# Side-chain recognition between a nanobody and a Bacillota hydrolase

Target, an alpha/beta hydrolase from Bacillota (possibly one domain of it): MSTATVRKERLEFKSGGTACVGYLYGKSTEIPKPCIIMGAGFGGTQDTPSMVAVATAFAQAGFHAFTFDYRNLGESEGEIRQLVSVSDQQEDFMQAIRYIKKHPAVDETRLGL

Starting nanobody, numbered sequentially rather than by an antibody scheme: QVQLQESGGGLVQAGGSLRLSCAASGTISSNNFMGWYRQAPGKERELVAGIFSGIGPGYADSVKGRFTISRDNAKNTVYLQMNSLKPEDTAVYYCAVLINEDVFGGEFTFYWGQGTQVTVSS

All structures and binding outcomes described here are computed predictions, not experimental measurements.

## 1. F33W and I55V

The variant combining F33W in CDR1 with I55V in CDR2 ranked worse than the starting nanobody, which remained the parent sequence. Binder Phe33 had rested against target Phe58, and Ile55 against target Pro34, Arg110, Leu111 and Gly112. Tryptophan adds bulk and valine removes a carbon, so either could have disturbed the packing, but the variant could not be placed reliably.

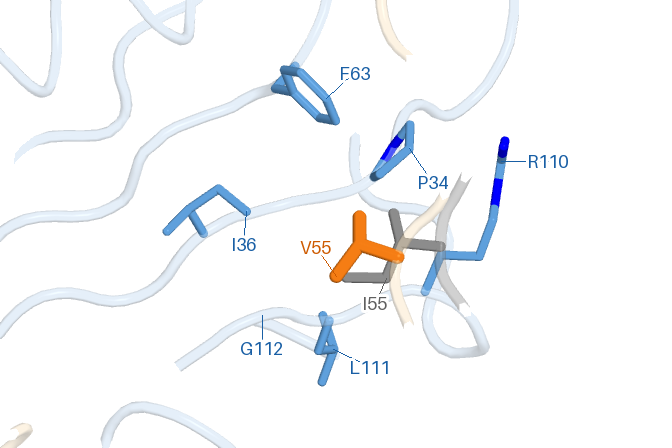
The I55V edit, with the old side chain gray, the new one orange, and target residues including Pro34, Arg110 and Leu111 blue. Only one of the repeated predictions is pictured each time, with dashes for its possible hydrogen bonds; some don't hold up in repeat predictions, and the text doesn't count them.

## 2. F33Y and I55V

Pairing F33Y with I55V was also disfavored by the calculation. Tyrosine keeps the ring that met target Phe58 and adds only a hydroxyl, yet the binding geometry was again uncertain. The shared valine may have been too short for its patch, although both variants also altered position 33.

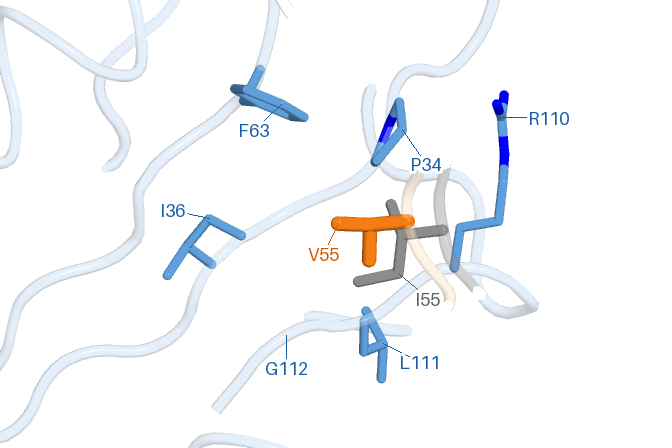
I55V beside target Pro34, Ile36, Phe63 and Leu111.

## 3. F33R and D102E

F33R with the CDR3 edit D102E was predicted to diminish binding sharply. Binder Asp102 had no persistent partner, whereas Phe33 had an aromatic one in target Phe58. A charge beside that nonpolar ring is the likelier liability, though no dependable model emerged to support this.

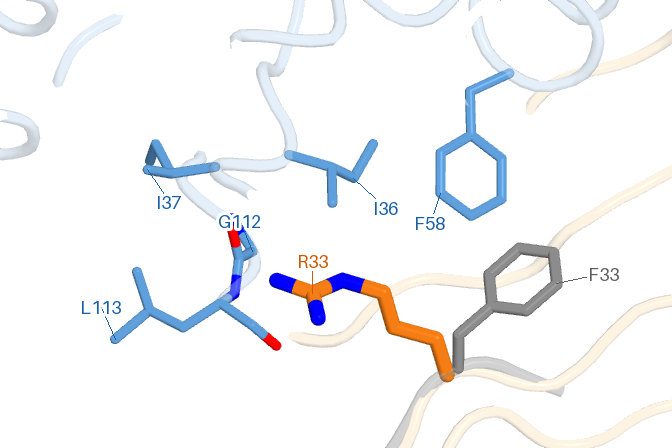
F33R laid onto the parent's pose, near target Ile36, Phe58 and Leu113.

## 4. G58T and D102R

G58T in CDR2, together with D102R, was expected to reduce affinity. Binder Gly58 had only grazed target Ala61 and Phe63, and Asp102 had no lasting contact to lose. Threonine might crowd the site or restrict the backbone, but with no trustworthy pose the cause stayed open.

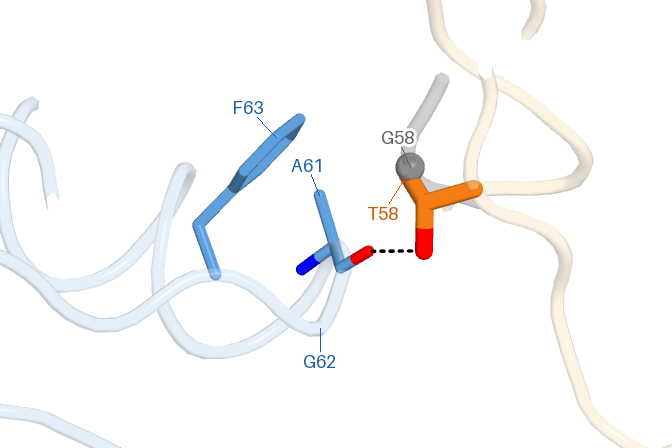
G58T beside target Ala61, Gly62 and Phe63.

## 5. G50V and F104N

The calculation disfavored G50V in CDR2 combined with F104N in CDR3. Binder Gly50 had brushed target Phe63, while Phe104 lay against target Gln90 and Phe93. Small, polar asparagine would give up much of that nonpolar contact, and valine might not fit in place of glycine. The complex was too uncertain to distinguish these possibilities.

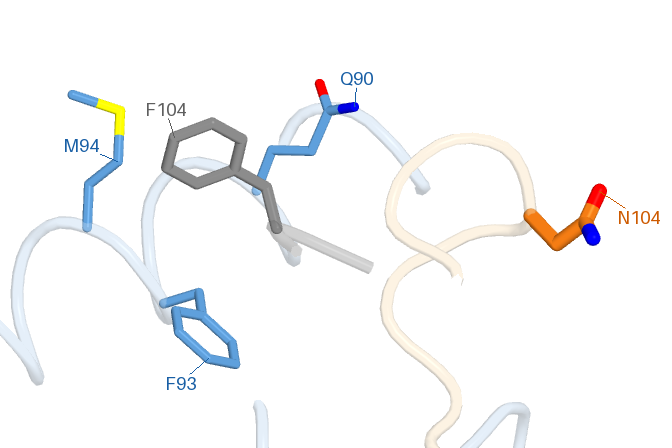
F104N laid onto the parent's pose, near target Gln90, Phe93 and Met94.

## 6. F104M and G105D

The adjacent CDR3 edits F104M and G105D were predicted to boost binding, and this variant became the parent sequence. Where Phe104 had met target Gln90 and Phe93, Met104 lay against Gln89 and Gln90. Its backbone took over the hydrogen bond to target Tyr70 from Gly105, and Asp105 formed a main-chain hydrogen bond with target Gly41.

Binder Val103 also reached target Phe93, and binder Asn31 bonded to the backbone of target Leu113. Flexible, nonpolar methionine may have let the loop settle differently, though neither edit was tested alone.

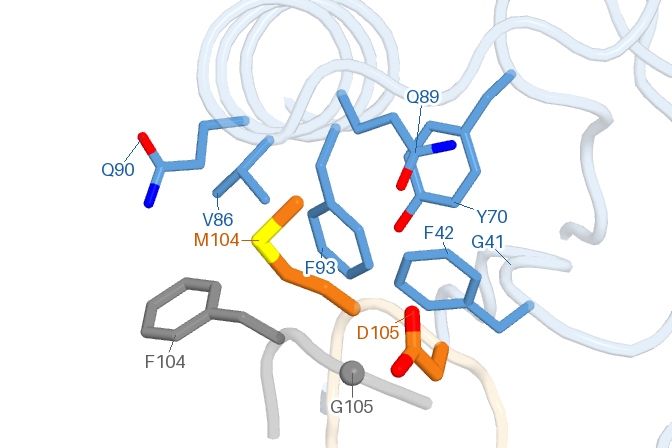
F104M and G105D near target Gly41, Tyr70, Gln89 and Gln90, with the old binder laid onto the new pose.

## 7. N32V and I55F

N32V in CDR1 with I55F was computed to be favorable, and both edits were carried forward. Binder Asn32 had lacked a steady partner, but Val32 touched target Phe58. Compared with isoleucine, Phe55 kept target Pro34, Phe63, Leu111 and Gly112, added Cys35, Ile36 and Phe58, and no longer packed against Arg110.

Both edits put more nonpolar surface against a hydrophobic patch. That plausibly outweighed the losses, which included the Asn31 hydrogen bond and binder Phe33's contact with target Phe58.

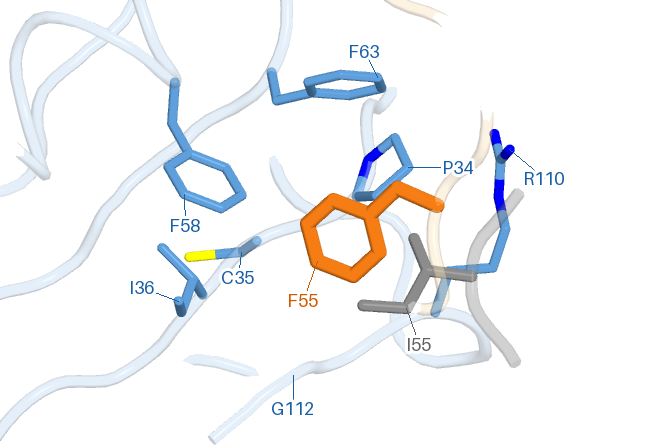
I55F among target Pro34, Cys35, Ile36, Phe58 and Phe63.

## 8. F52Y and G58R

The CDR2 pair F52Y and G58R ranked worse than the parent sequence. Tyr52 retained phenylalanine's contacts with target Phe58, Ala61 and Phe63. Binder Arg58 leaned on Phe63 but brought its positive charge close to target Arg110, and binder Phe55 lost target Cys35 and Phe58. Repulsion and disturbed packing may both have contributed.

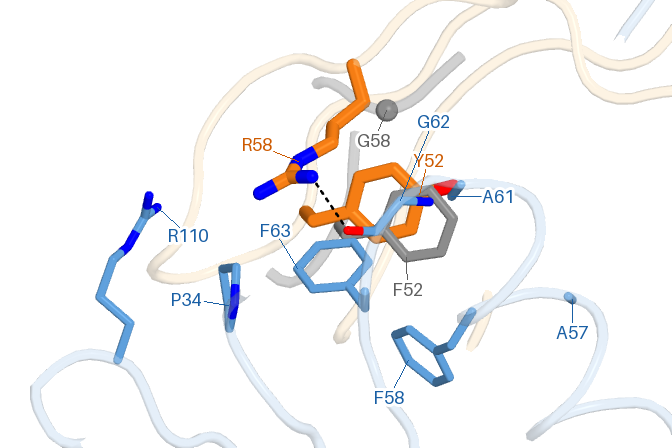
F52Y and G58R near target Phe58, Ala61, Phe63 and Arg110.

## 9. F55I and F108L

Reverting with F55I while introducing F108L in CDR3 was expected to reduce affinity greatly. Binder Phe55 had covered the patch around target Ile36 and Phe63, and Phe108 had met target Met38 and Val54. No credible pose was found, but losing two broad rings probably left both sites underfilled.

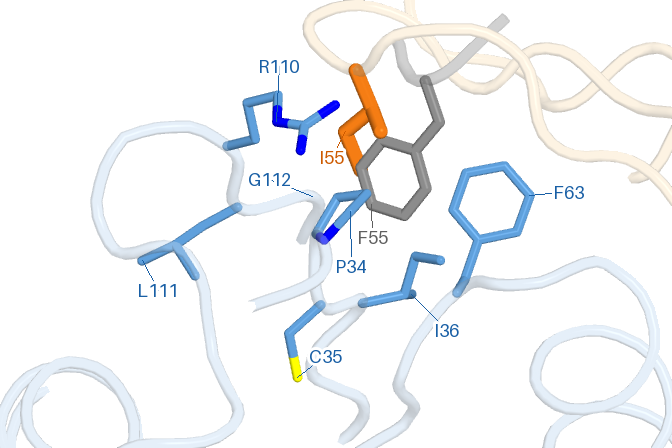
F55I beside target Pro34, Ile36, Phe63 and Leu111.

## 10. V32F and F52L

V32F in CDR1 with F52L in CDR2 was strongly disfavored by the calculation. Binder Val32 and Phe52 had both touched target Phe58, with Phe52 also reaching Ala61 and Phe63. The variant's placement was unresolved, but the result suggests that shape mattered here, since both positions stayed hydrophobic.

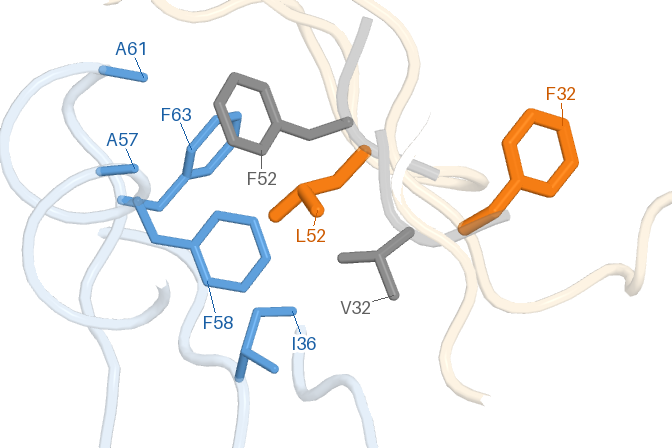
F52L and V32F near target Ile36, Phe58, Ala61 and Phe63.

## 11. P57G and G58R

The neighboring CDR2 edits P57G and G58R ranked far worse. Gly57 lost proline's light touch on target Phe63 and may have loosened the loop. Binder Arg58 contacted target Pro34, Ala61 and Phe63, but again approached target Arg110. The salt bridge from binder Asp61 to target Lys27 also disappeared, so the added packing apparently came at too high a price.

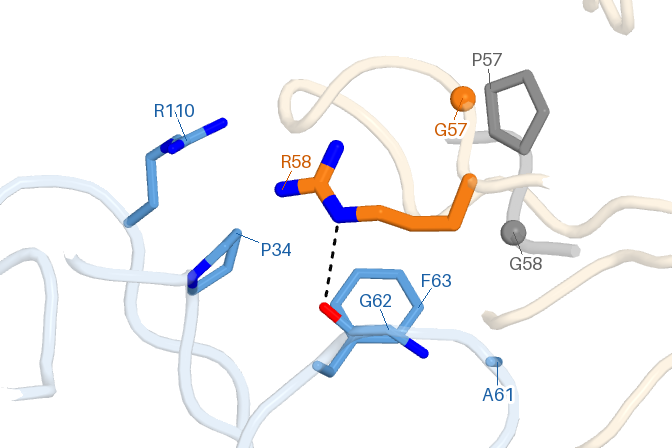
G58R and P57G near target Pro34, Ala61, Phe63 and Arg110.

## 12. L98I and V103I

L98I and V103I, both in CDR3, were expected to enhance affinity and entered the parent sequence. Each kept its predecessor's partners: target Val54 for Ile98, and target Phe93 and Leu113 for Ile103. Binder Phe110 gained a contact with target Ser50. Shifted branching and an extra carbon may have refined the fit, but the contacts explain little of the gain.

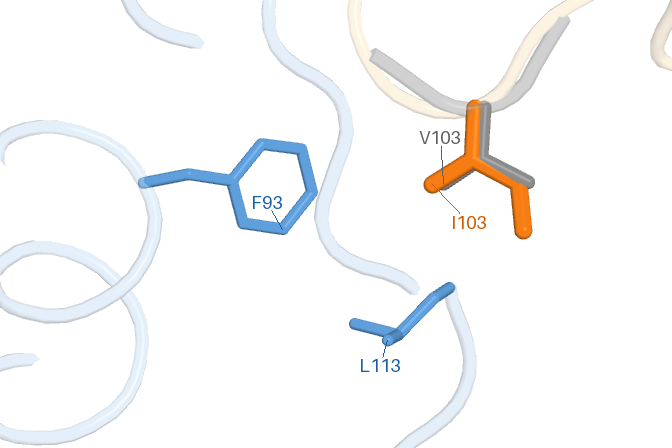
V103I beside target Phe93 and Leu113.

## 13. F52Y and F55L

Combining F52Y and F55L in CDR2 was computed to be highly unfavorable. Leu55 lost target Cys35 and Phe58, along with a backbone hydrogen bond that Phe55 had by then made to target Arg110. Tyr52 gained target Ile36 and a hydrogen bond to the Leu113 backbone, but left Ala57, Ala61 and Phe63. Binder Lys64 also neared the like charge of target Lys33. The new bond seemingly could not offset these changes.

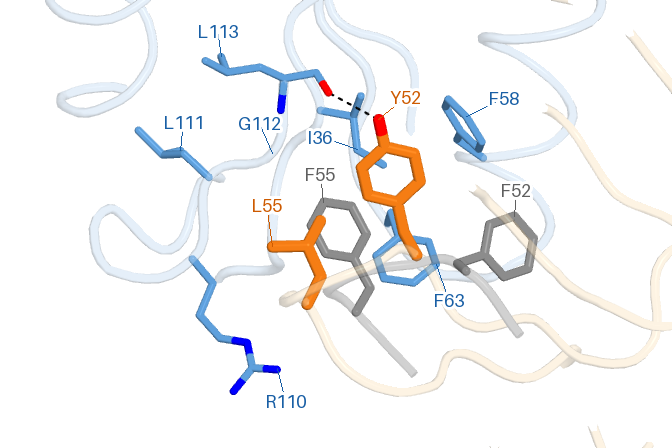
F55L and F52Y near target Ile36, Phe58, Phe63 and Leu113.

## 14. F55L and D105S

A steep loss of binding was predicted for F55L with D105S. Ser105 preserved the main-chain bond to target Gly41, while its packing shifted to Phe42. Leu55 again missed target Cys35, Phe58 and the Arg110 hydrogen bond, and binder Phe52 lost target Ala57 and Ala61. Binder Phe33 picked up target Phe58, Ala61 and Phe63, but was apparently a poor substitute.

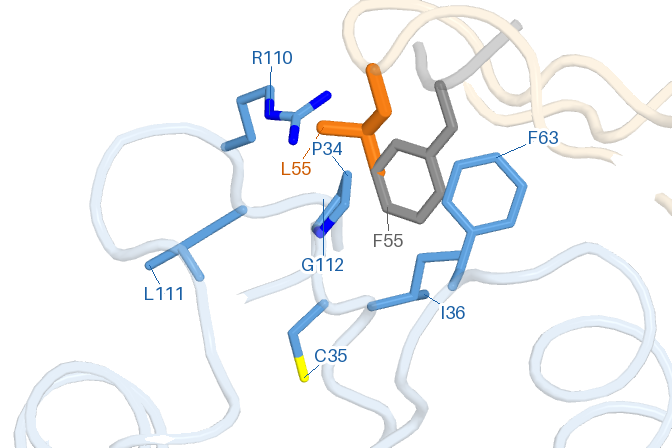
F55L beside target Pro34, Cys35, Ile36 and Phe63.

## 15. G58R and I103Y

G58R with I103Y ranked far below the parent sequence. Tyr103 met the same target residues as isoleucine, Phe93 and Leu113, so its bulk found no new partner. Binder Arg58 once more sat near target Arg110, and Phe55 lost target Cys35 and Phe58. This recurring pattern implicated the arginine without clearing the tyrosine.

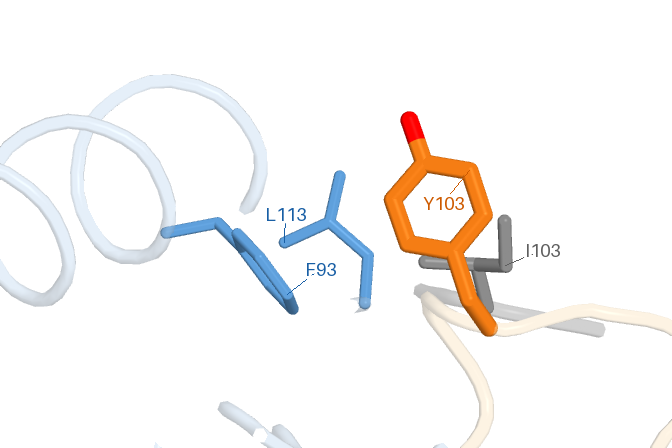
I103Y beside target Phe93 and Leu113.

## 16. F55I and D105E

F55I with D105E was predicted to diminish binding markedly. Like serine, Glu105 kept the main-chain bond to target Gly41 and packed against Phe42. Ile55 gave up target Cys35, Ile36, Phe58 and Gly112 as well as the Arg110 hydrogen bond, and binder Phe52 again lost target Ala57 and Ala61. The missing ring was the likelier cause, although glutamate may have contributed.

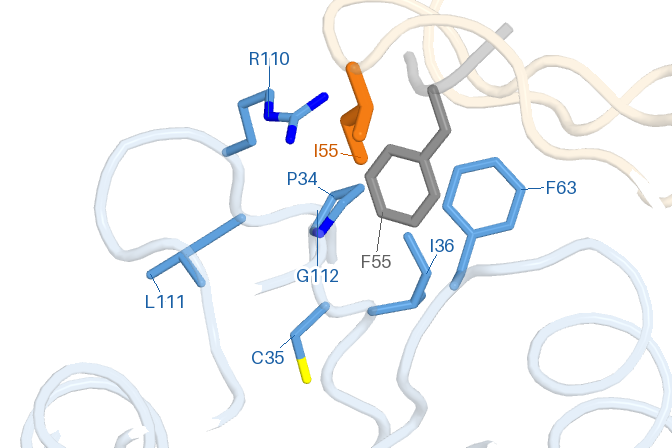
F55I near target Pro34, Phe63, Arg110 and Leu111.

## 17. I98N and F110K

The calculation heavily disfavored I98N with F110K, both in CDR3. Binder Ile98 and Phe110 had shared target Val54, and Phe110 also covered Ser50 and Ala53 on the same helix. An amide and a charged amine would suit this largely nonpolar face poorly, though no reliable structure was obtained.

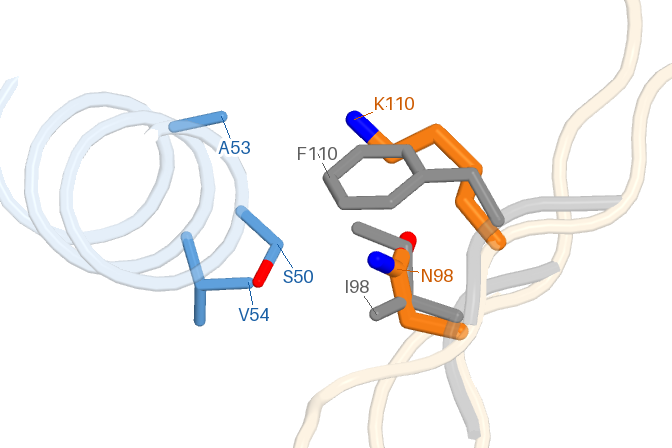
F110K and I98N laid onto the parent's pose, near target Ser50, Ala53 and Val54.

## What the predictions favor for this target

Variant 12 was the best overall, carrying N32V, I55F, L98I, V103I, F104M and G105D. It ranked far better than the starting nanobody, and its interface was modelled with confidence.

Final sequence: QVQLQESGGGLVQAGGSLRLSCAASGTISSNVFMGWYRQAPGKERELVAGIFSGFGPGYADSVKGRFTISRDNAKNTVYLQMNSLKPEDTAVYYCAVIINEDIMDGEFTFYWGQGTQVTVSS

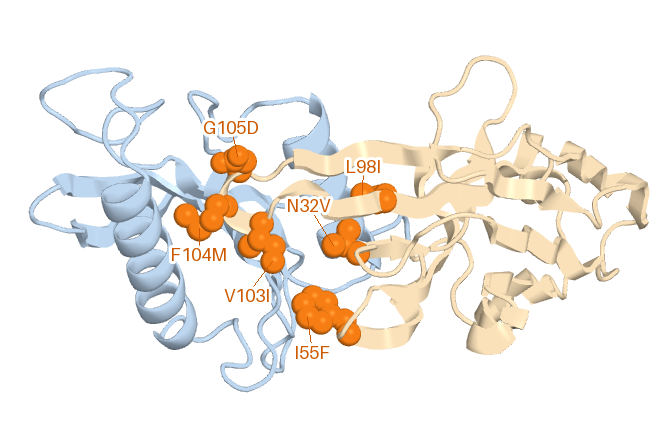
The final complex, with the target pale blue, the binder pale orange, and side chains that differ from the start as orange spheres.

The predictions favored phenylalanine at binder positions 52 and 55, covering the hydrophobic patch around target Phe58 and Phe63, with binder Leu47 alongside on target Ala57, Gln60 and Ala61. In CDR3 they favored nonpolar side chains: Ile98, Phe108 and Phe110 around target Val54, and Ile103 and Met104 at target Phe93.

Polar anchors completed the modelled interface. The backbones of binder Met104, Asp105 and Gly106 bonded to target Tyr70, Gly41 and Gly39, respectively, and framework Asp61 paired with target Lys27.

The calculations argued against smaller aliphatic residues at binder position 55, replacing Phe52, arginine at position 58 near target Arg110, and polar or charged substitutes for the nonpolar CDR3 contacts. Because every edit was made in a pair, these preferences for individual positions remain inferences.